Side-chain substitutions in a minibinder against a DUF86 domain-containing protein

The target is a DUF86 domain-containing protein from Alicyclobacillaceae, or possibly one domain of it: MFITDQHRTQIRRFLEVMEGQSQILCTIKEHTPDEFQTQPVLQAAAERALHIALECLTDIGNIIIDALVMRDAASYEDIFLILTEEGVFEKEFAEHFVKAVRFRKTLVHDYLDLTHEHVFRVVQEHAEDFATVKTSIAKYVQLT

The starting design is a 63-residue minibinder: NEILRALEEIHRILRVMLRRVMRLEQEAAAAGDRDSAERLRRMAERIVAELQAVNAEIREERQ

A model of the two together, with the target as the first chain:
């Protein structure tokens, strides 16, 4: 019905997982492009951490949309757009971060087209953004 | 589909109403006006019930 304490407990757990993945991405960001291109373990870690962090956002978004009876999402990207329309995310931040949200499709469905260069670029551009995502969601659902 | 468009418009209007009522409830609660906050919370609950009904109708129209 409304955002309940049970919803907040679930959202907190997803945010904790997201923060853990963000820390992994920030560590990977400290490498040079050449280091990333030559280390399959870093490449796999980046892909997995991005995927999990974006899935956490999607799962949180579904909880909020359902609890507040927002419009139904047409896609995973639309979940993020709905939250932005409802004021969860600042407009300029959302215009920047939606590029990371769109990248989820490549990670999950078009992974044969995935290049390590593209993965590293997403890490460089967005690794720190998950902290903003966490703060924005926590403020909206009153976890703080 | 005219029915679907009407339902989606009704949903949008109810969302606007809910956001406004929730803002007013938060302001009343912050001011310590518990009676007003409670009345506004009950109004928000009625709006949520209408949103749930409209969403169910939208889903049926899309099937």
């Amino acid at each position: 019905m409304f955002i309940t304490d049970q919803h907040r407990t679930q959202i907190r757990r997803f945010l904790e997982v997201m923060e853990g993945q963000s820390q992994i991405l920030c560590t990977i960001k400290e490498h040079t492009p050449d280091e990333f291109q030559t280390q399959p373990v870093l490449q796999a870690a980046a892909e997995r951490a991005l995927h999990i962090a974006l899935e956490c956002l999607t799962d949180i978004g579904n909880i909020i949309i359902d609890a507040l009876v927002m419009r139904d999402a047409a896609s995973y990207e639309d979940i993020f757009l709905i939250l932005t329309e409802e004021g969860v995310f600042e407009k300029e931040f959302a215009e920047h971060f939606v590029k990371a949200v769109r990248f989820r499709k490549t990670l999950v469905h078009d992974y044969l087209d995935l290049t390590h260069e593209h993965v590293f670029r997403v890490v460089q551009e967005h690794a720190e953004d998950f902290a903003t995502v966490k703060t924005s969601i926590a403020k909206y659902v009153q976890l703080t | 589909n005219e029915i679907l468009r009407a339902l989606e418009e009704i949903h949008r209007i109810l969302r606007v109403m809910l956001r406004r009522v929730m803002r007013l409830e938060q302001e009343a609660a912050a001011a310590g006006d518990r009676d007003s906050a409670e009345r506004l919370r009950r109004m928000a609950e009625r709006i949520v019930a209408e949103l749930q009904a409209v969403n169910a109708e939208i889903r049926e129209e899309r099937q």

The site comprises the target's Phe2, the helical residues Leu68 and Glu86, and a loop that includes Val69 to Asp72. From the binder's first helix, His11 and Arg15 hydrogen-bond to the target backbone, while Arg15 and Arg19 pair with Glu86. The second helix lies against target Phe2 and Val69 and forms a salt bridge to Asp72.

All structures and changes in binding described here are computed, and none has been checked by experiment. Each variant is built on and compared with the best design so far, called the template.

The first variant changes binder Leu18, which only grazes target Leu68, to Phe. The modelled interface improves greatly, and this variant becomes the template. Phe18 packs against both Phe2 and Leu68 of the target, suggesting that the larger ring spans a hydrophobic gap that leucine leaves open.

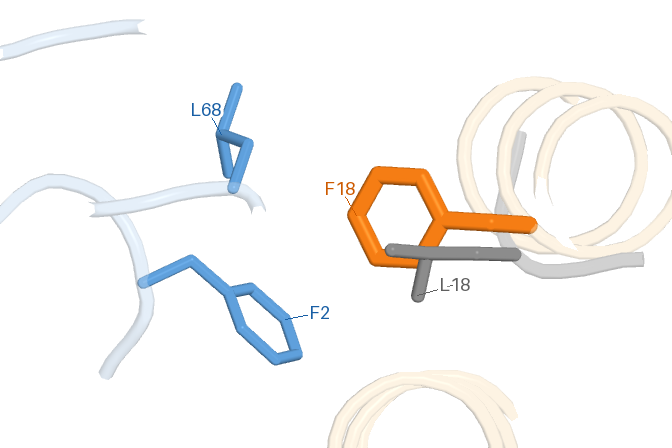
Leu18 to Phe, with the old side chain in gray, the new one in orange, and target Phe2 and Leu68 in blue. The close-ups each come from a single predicted structure, whose polar contacts are dashed; a bond that most other predictions lack is treated as absent in the text.

On the binder's second helix, Leu51 rests against target Val69. Changing Leu51 to Phe is predicted to destabilize the complex severely. No reliable binding arrangement emerges, perhaps because the rigid ring cannot fit where leucine meets the loop.

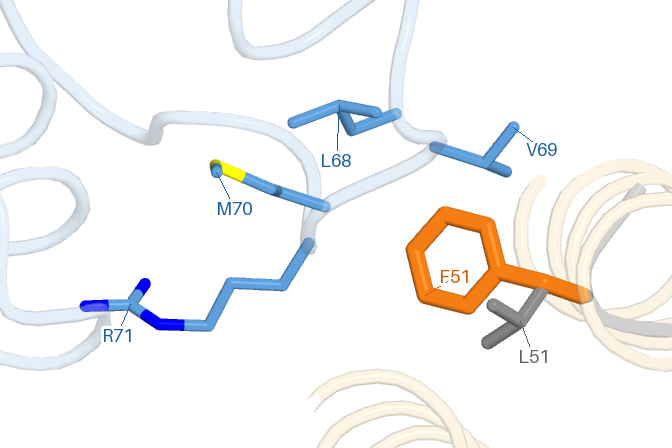
Leu51 to Phe, overlaid on the template's pose beside target Leu68 to Arg71.

Substituting binder Leu51 to Trp alters the same contact with target Val69. Predicted binding is sharply reduced, and the binder cannot be placed with confidence. Both aromatic replacements point to limited room at this position.

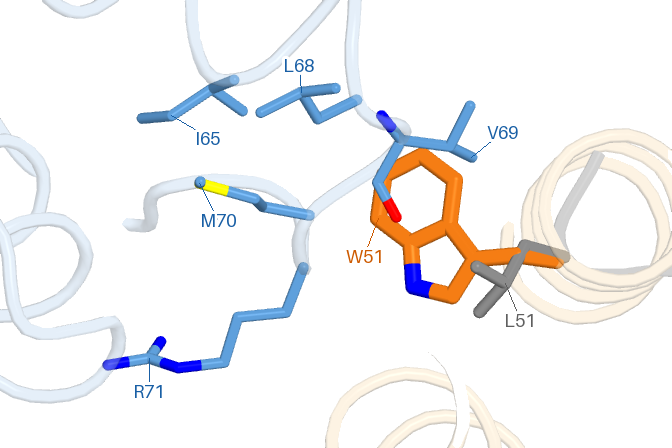
Leu51 to Trp, overlaid on the template's pose near target Ile65 and Leu68 to Arg71.

The next variant combines Ala44 to Trp with Arg59 to Lys. In the template, the alanine touches target Phe2 and the arginine pairs with target Asp72. Together the substitutions are expected to reduce affinity. Trp44 still meets Phe2, but Lys59 makes no stable contact. Binder Arg62 picks up Asp72 and binder Met22 reaches target Tyr140, while binder Phe18 and Gln52 lose Phe2 and Val69, respectively. The interface may have shifted, although neither substitution can be singled out as the cause.

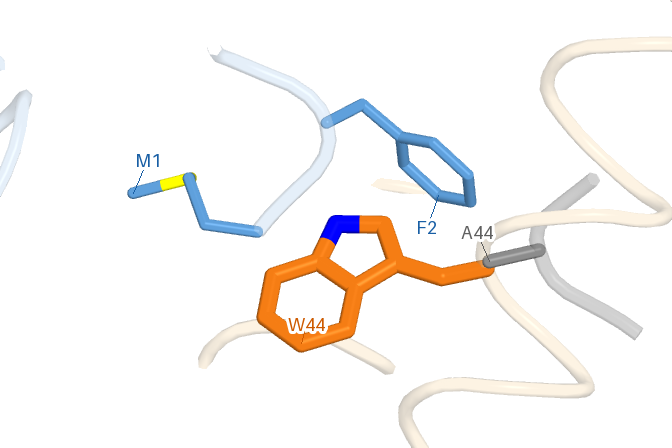
Ala44 to Trp, with target Met1 and Phe2.

Arg15 to His and Arg41 to Lys are also made together. Binder Arg15 hydrogen-bonds to the backbone of target Leu68, lies against Met70 and pairs with Glu86, whereas binder Arg41 hardly reaches target Phe2. The modelled interface deteriorates badly, leaving no dependable pose. A short, mostly neutral histidine probably cannot reproduce the interactions of Arg15, though Lys41 may contribute.

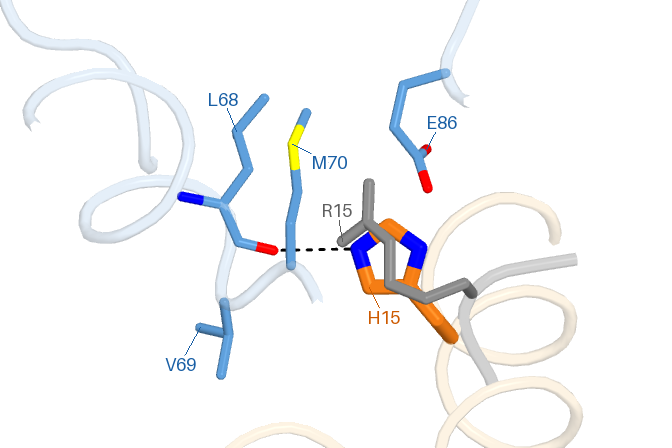
Arg15 to His, with target Leu68, Val69, Met70 and Glu86.

Binder Glu45, which lies against target Phe2, is changed to Leu. This is predicted to be harmful. Leu45 still touches Phe2, so the contacts do not explain the loss.

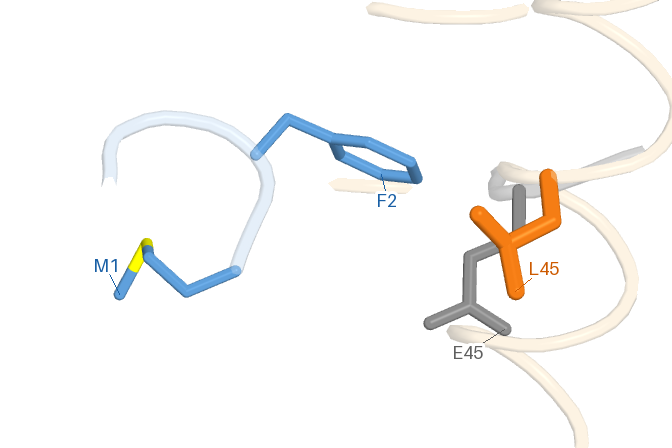
Glu45 to Leu, beside target Met1 and Phe2.

Binder Asn55 makes only glancing contact with target Val69, Met70 and Asp72. Changing Asn55 to Trp is expected to reduce affinity greatly. The model finds no convincing bound arrangement, plausibly because the indole is too bulky to sit beside the loop.

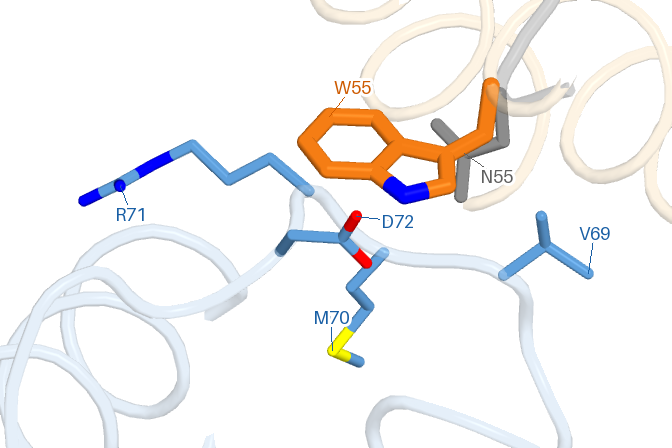
Asn55 to Trp, overlaid on the template's pose along target Val69 to Asp72.

Another variant joins His11 to Asp with Arg62 to Phe. Binder His11 hydrogen-bonds to the backbone of target Val69 and leans on Met70 and Arg71, while binder Arg62 just brushes target Asp72. The pair is predicted to be very harmful, and no well-defined complex results. Aspartate cannot donate a hydrogen bond and may be repelled by the site's acidic residues, but its effect cannot be separated from that of Phe62.

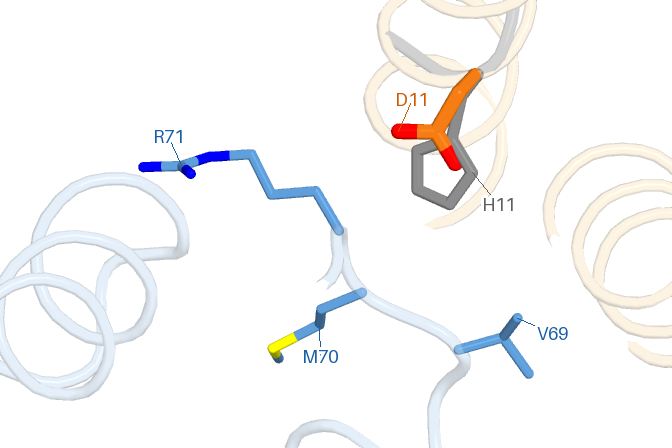
His11 to Asp, overlaid on the template's pose near target Val69, Met70 and Arg71.

Binder Asn55, at the fringe of the target loop, is next changed to Lys. Predicted binding is essentially unchanged, and the template is retained. Lys55 touches target Val69, hydrogen-bonds to the Met70 backbone and forms a salt bridge with Asp72, which also pairs with binder Arg62. The cost of desolvating and ordering lysine may offset these additions.

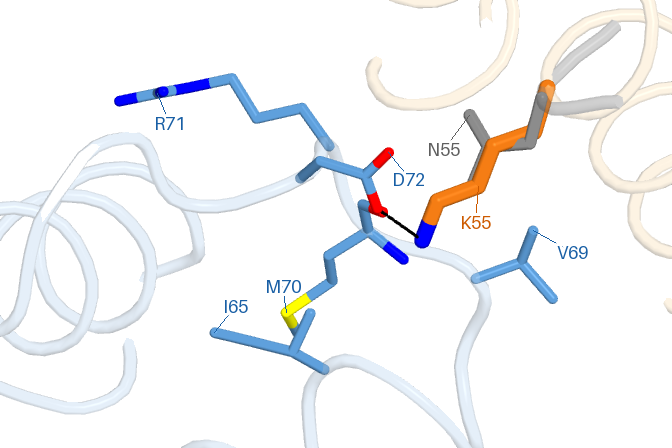
Asn55 to Lys, with target Ile65 and Val69 to Asp72.

Asn55 to Lys is then combined with Gln52 to Arg, which replaces a binder residue resting on target Val69. The pair is predicted to stabilize the complex, and both substitutions enter the template. Arg52 keeps the Val69 contact, while Lys55 makes the same loop interactions as before and also packs against target Asp72. Since Lys55 alone is neutral, the gain probably comes from Arg52, alone or in concert with it. Additional positive charge may suit this acidic neighbourhood.

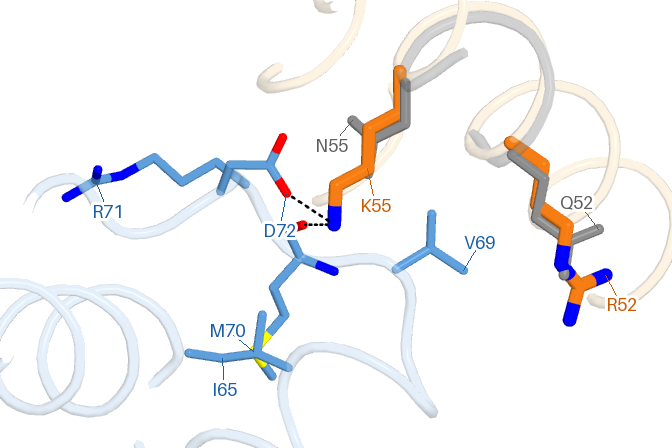
Gln52 to Arg and Asn55 to Lys, with target Ile65 and Val69 to Asp72.

Binder Arg15, which engages the target's Leu68 backbone, Met70 and Glu86, is changed to Phe. Predicted binding is reduced. The ring lies against target Val69, Met70 and Glu86; elsewhere, binder Val48 gains contact with Val69 and binder Lys55 loses its packing against Asp72. Nonpolar contact apparently cannot repay the lost hydrogen bond and salt bridge.

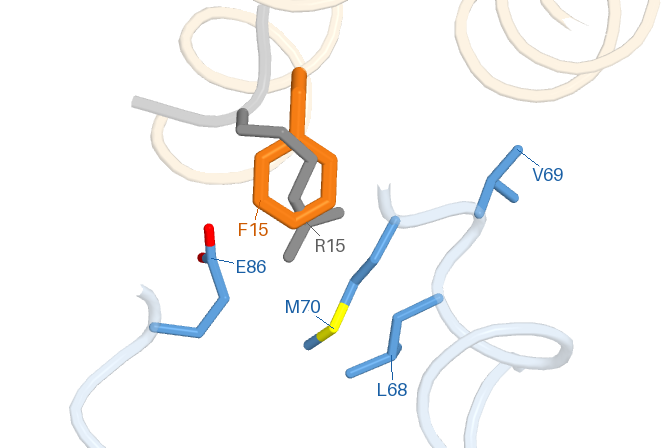
Arg15 to Phe, with target Leu68, Val69, Met70 and Glu86.

One helical turn along, binder Arg19 also forms a salt bridge with target Glu86. With Arg19 to Phe, the modelled interface deteriorates markedly. Phe19 scarcely reaches Glu86, and binder Lys55 packs less closely against target Asp72, although binder Arg52 gains a hydrogen bond to the backbone of target Asp66. The missing charge pair is the likeliest cause.

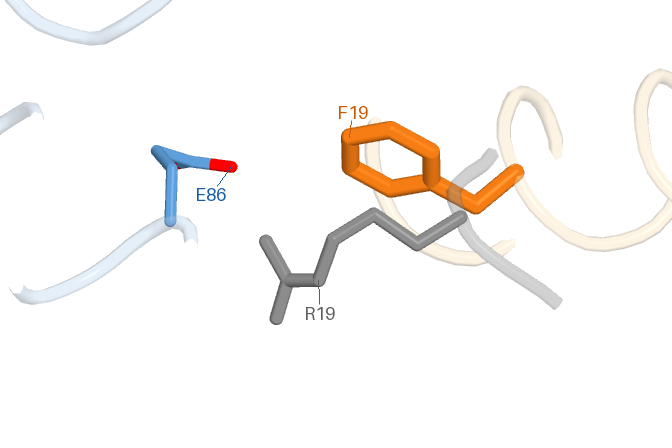
Arg19 to Phe, beside target Glu86.

Binder Arg41, in marginal contact with target Phe2, is changed to Phe. This is expected to enhance affinity, and the substitution is carried forward. Phe41 packs against Phe2, probably extending the hydrophobic enclosure to which binder Phe18 contributes.

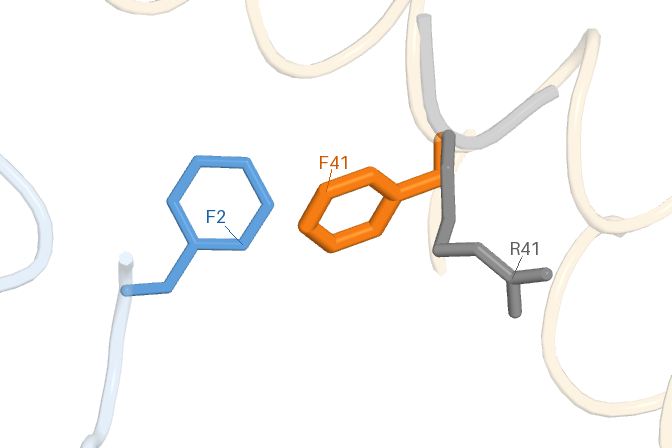
Arg41 to Phe, beside target Phe2.

Changing binder Ala44 to Gly removes a methyl group that touches target Phe2. The change is predicted to destabilize the complex. Gly44 retains little contact with the ring, though binder Lys55 gains packing against target Val69. Lost packing and glycine's low helix propensity may both matter.

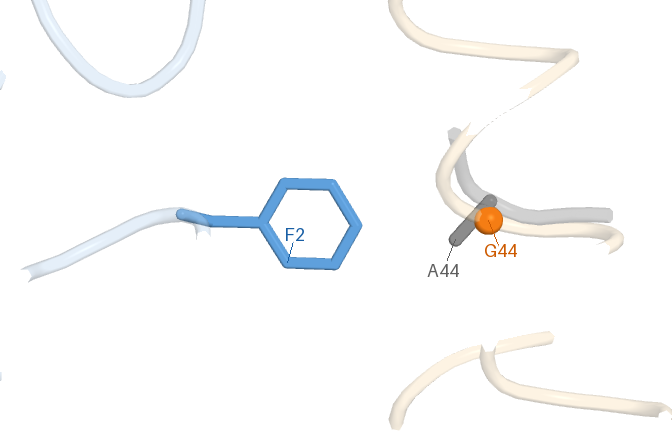
Ala44 to Gly, beside target Phe2.

Arg15 to Phe is repeated on the template carrying Phe41, where the arginine still engages target Leu68, Met70 and Glu86. Here predicted binding is greatly reduced. Phe15 again lies against target Val69, Met70 and Glu86, and binder Lys55 shifts its packing from Asp72 to Val69. Better enclosure of target Phe2 does not appear to make the polar bonds of Arg15 dispensable.

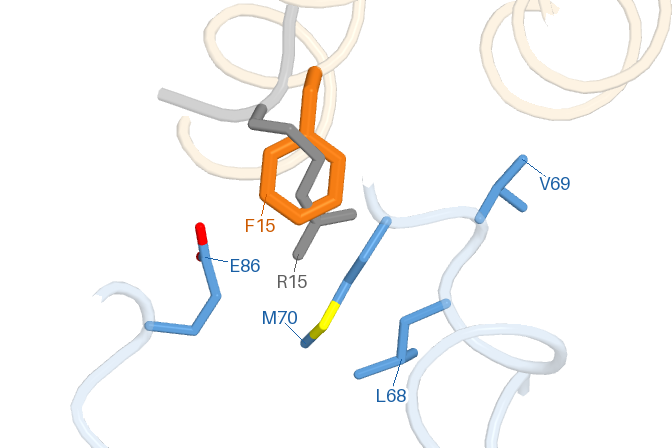
Arg15 to Phe in the Phe41 template, with target Leu68, Val69, Met70 and Glu86.

Binder Lys55 hydrogen-bonds to the backbone of target Met70 and both packs and pairs with Asp72. Changing Lys55 to Ser is predicted to be harmless but brings no clear gain, so the template keeps lysine. Ser55 merely skims target Val69, supporting the inference that the lysine's contacts have little net value.

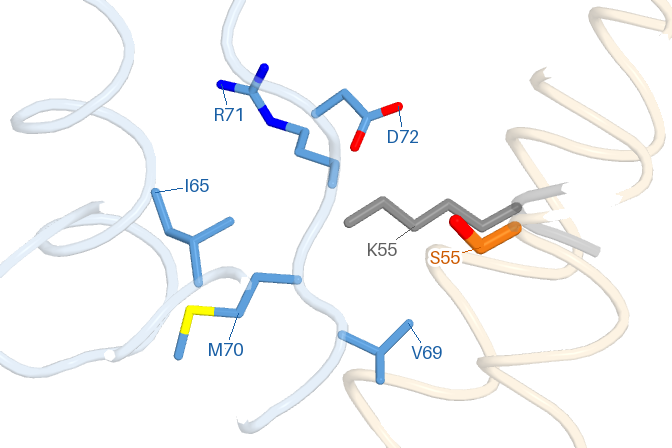
Lys55 to Ser, with target Ile65 and Val69 to Asp72.

The best design overall carries Leu18 to Phe, Arg41 to Phe, Gln52 to Arg and Asn55 to Lys. Its interface is modelled with confidence, and predicted binding is greatly improved over the start. Its sequence is: NEILRALEEIHRILRVMFRRVMRLEQEAAAAGDRDSAERLFRMAERIVAELRAVKAEIREERQ

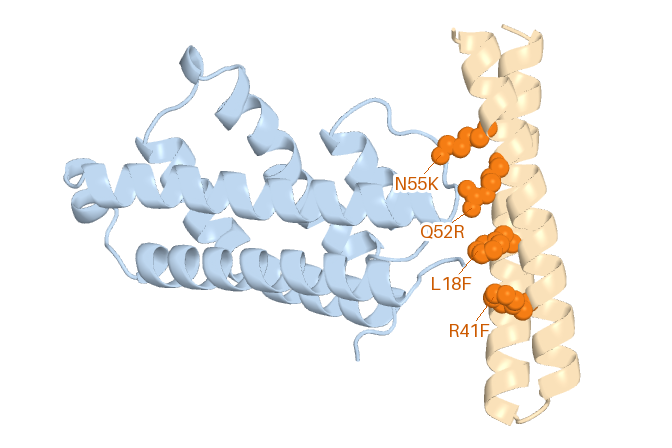
The final complex, with the target in pale blue, the binder in pale orange and the substituted side chains as orange spheres.

The predictions favor a binder that surrounds target Phe2 with phenylalanines at positions 18 and 41, supported by Met22, Ala44, Glu45 and Val48. They favor arginines at binder positions 15 and 19 facing target Glu86, and probably His11 against the loop backbone, although that residue is changed only as part of a pair. Target Val69 is best served by binder Leu51 and Arg52. Near target Asp72, the binder retains Arg59, while position 55 accepts Asn, Lys or Ser.

The changes to avoid are aromatic rings at binder position 51, Trp at 55, Gly and possibly Trp at 44, Leu at 45, and loss of either arginine facing Glu86. Aromatic side chains are predicted to help where they replace a loosely engaged residue within reach of target Phe2, and to harm where they appear to crowd the loop or remove a salt bridge.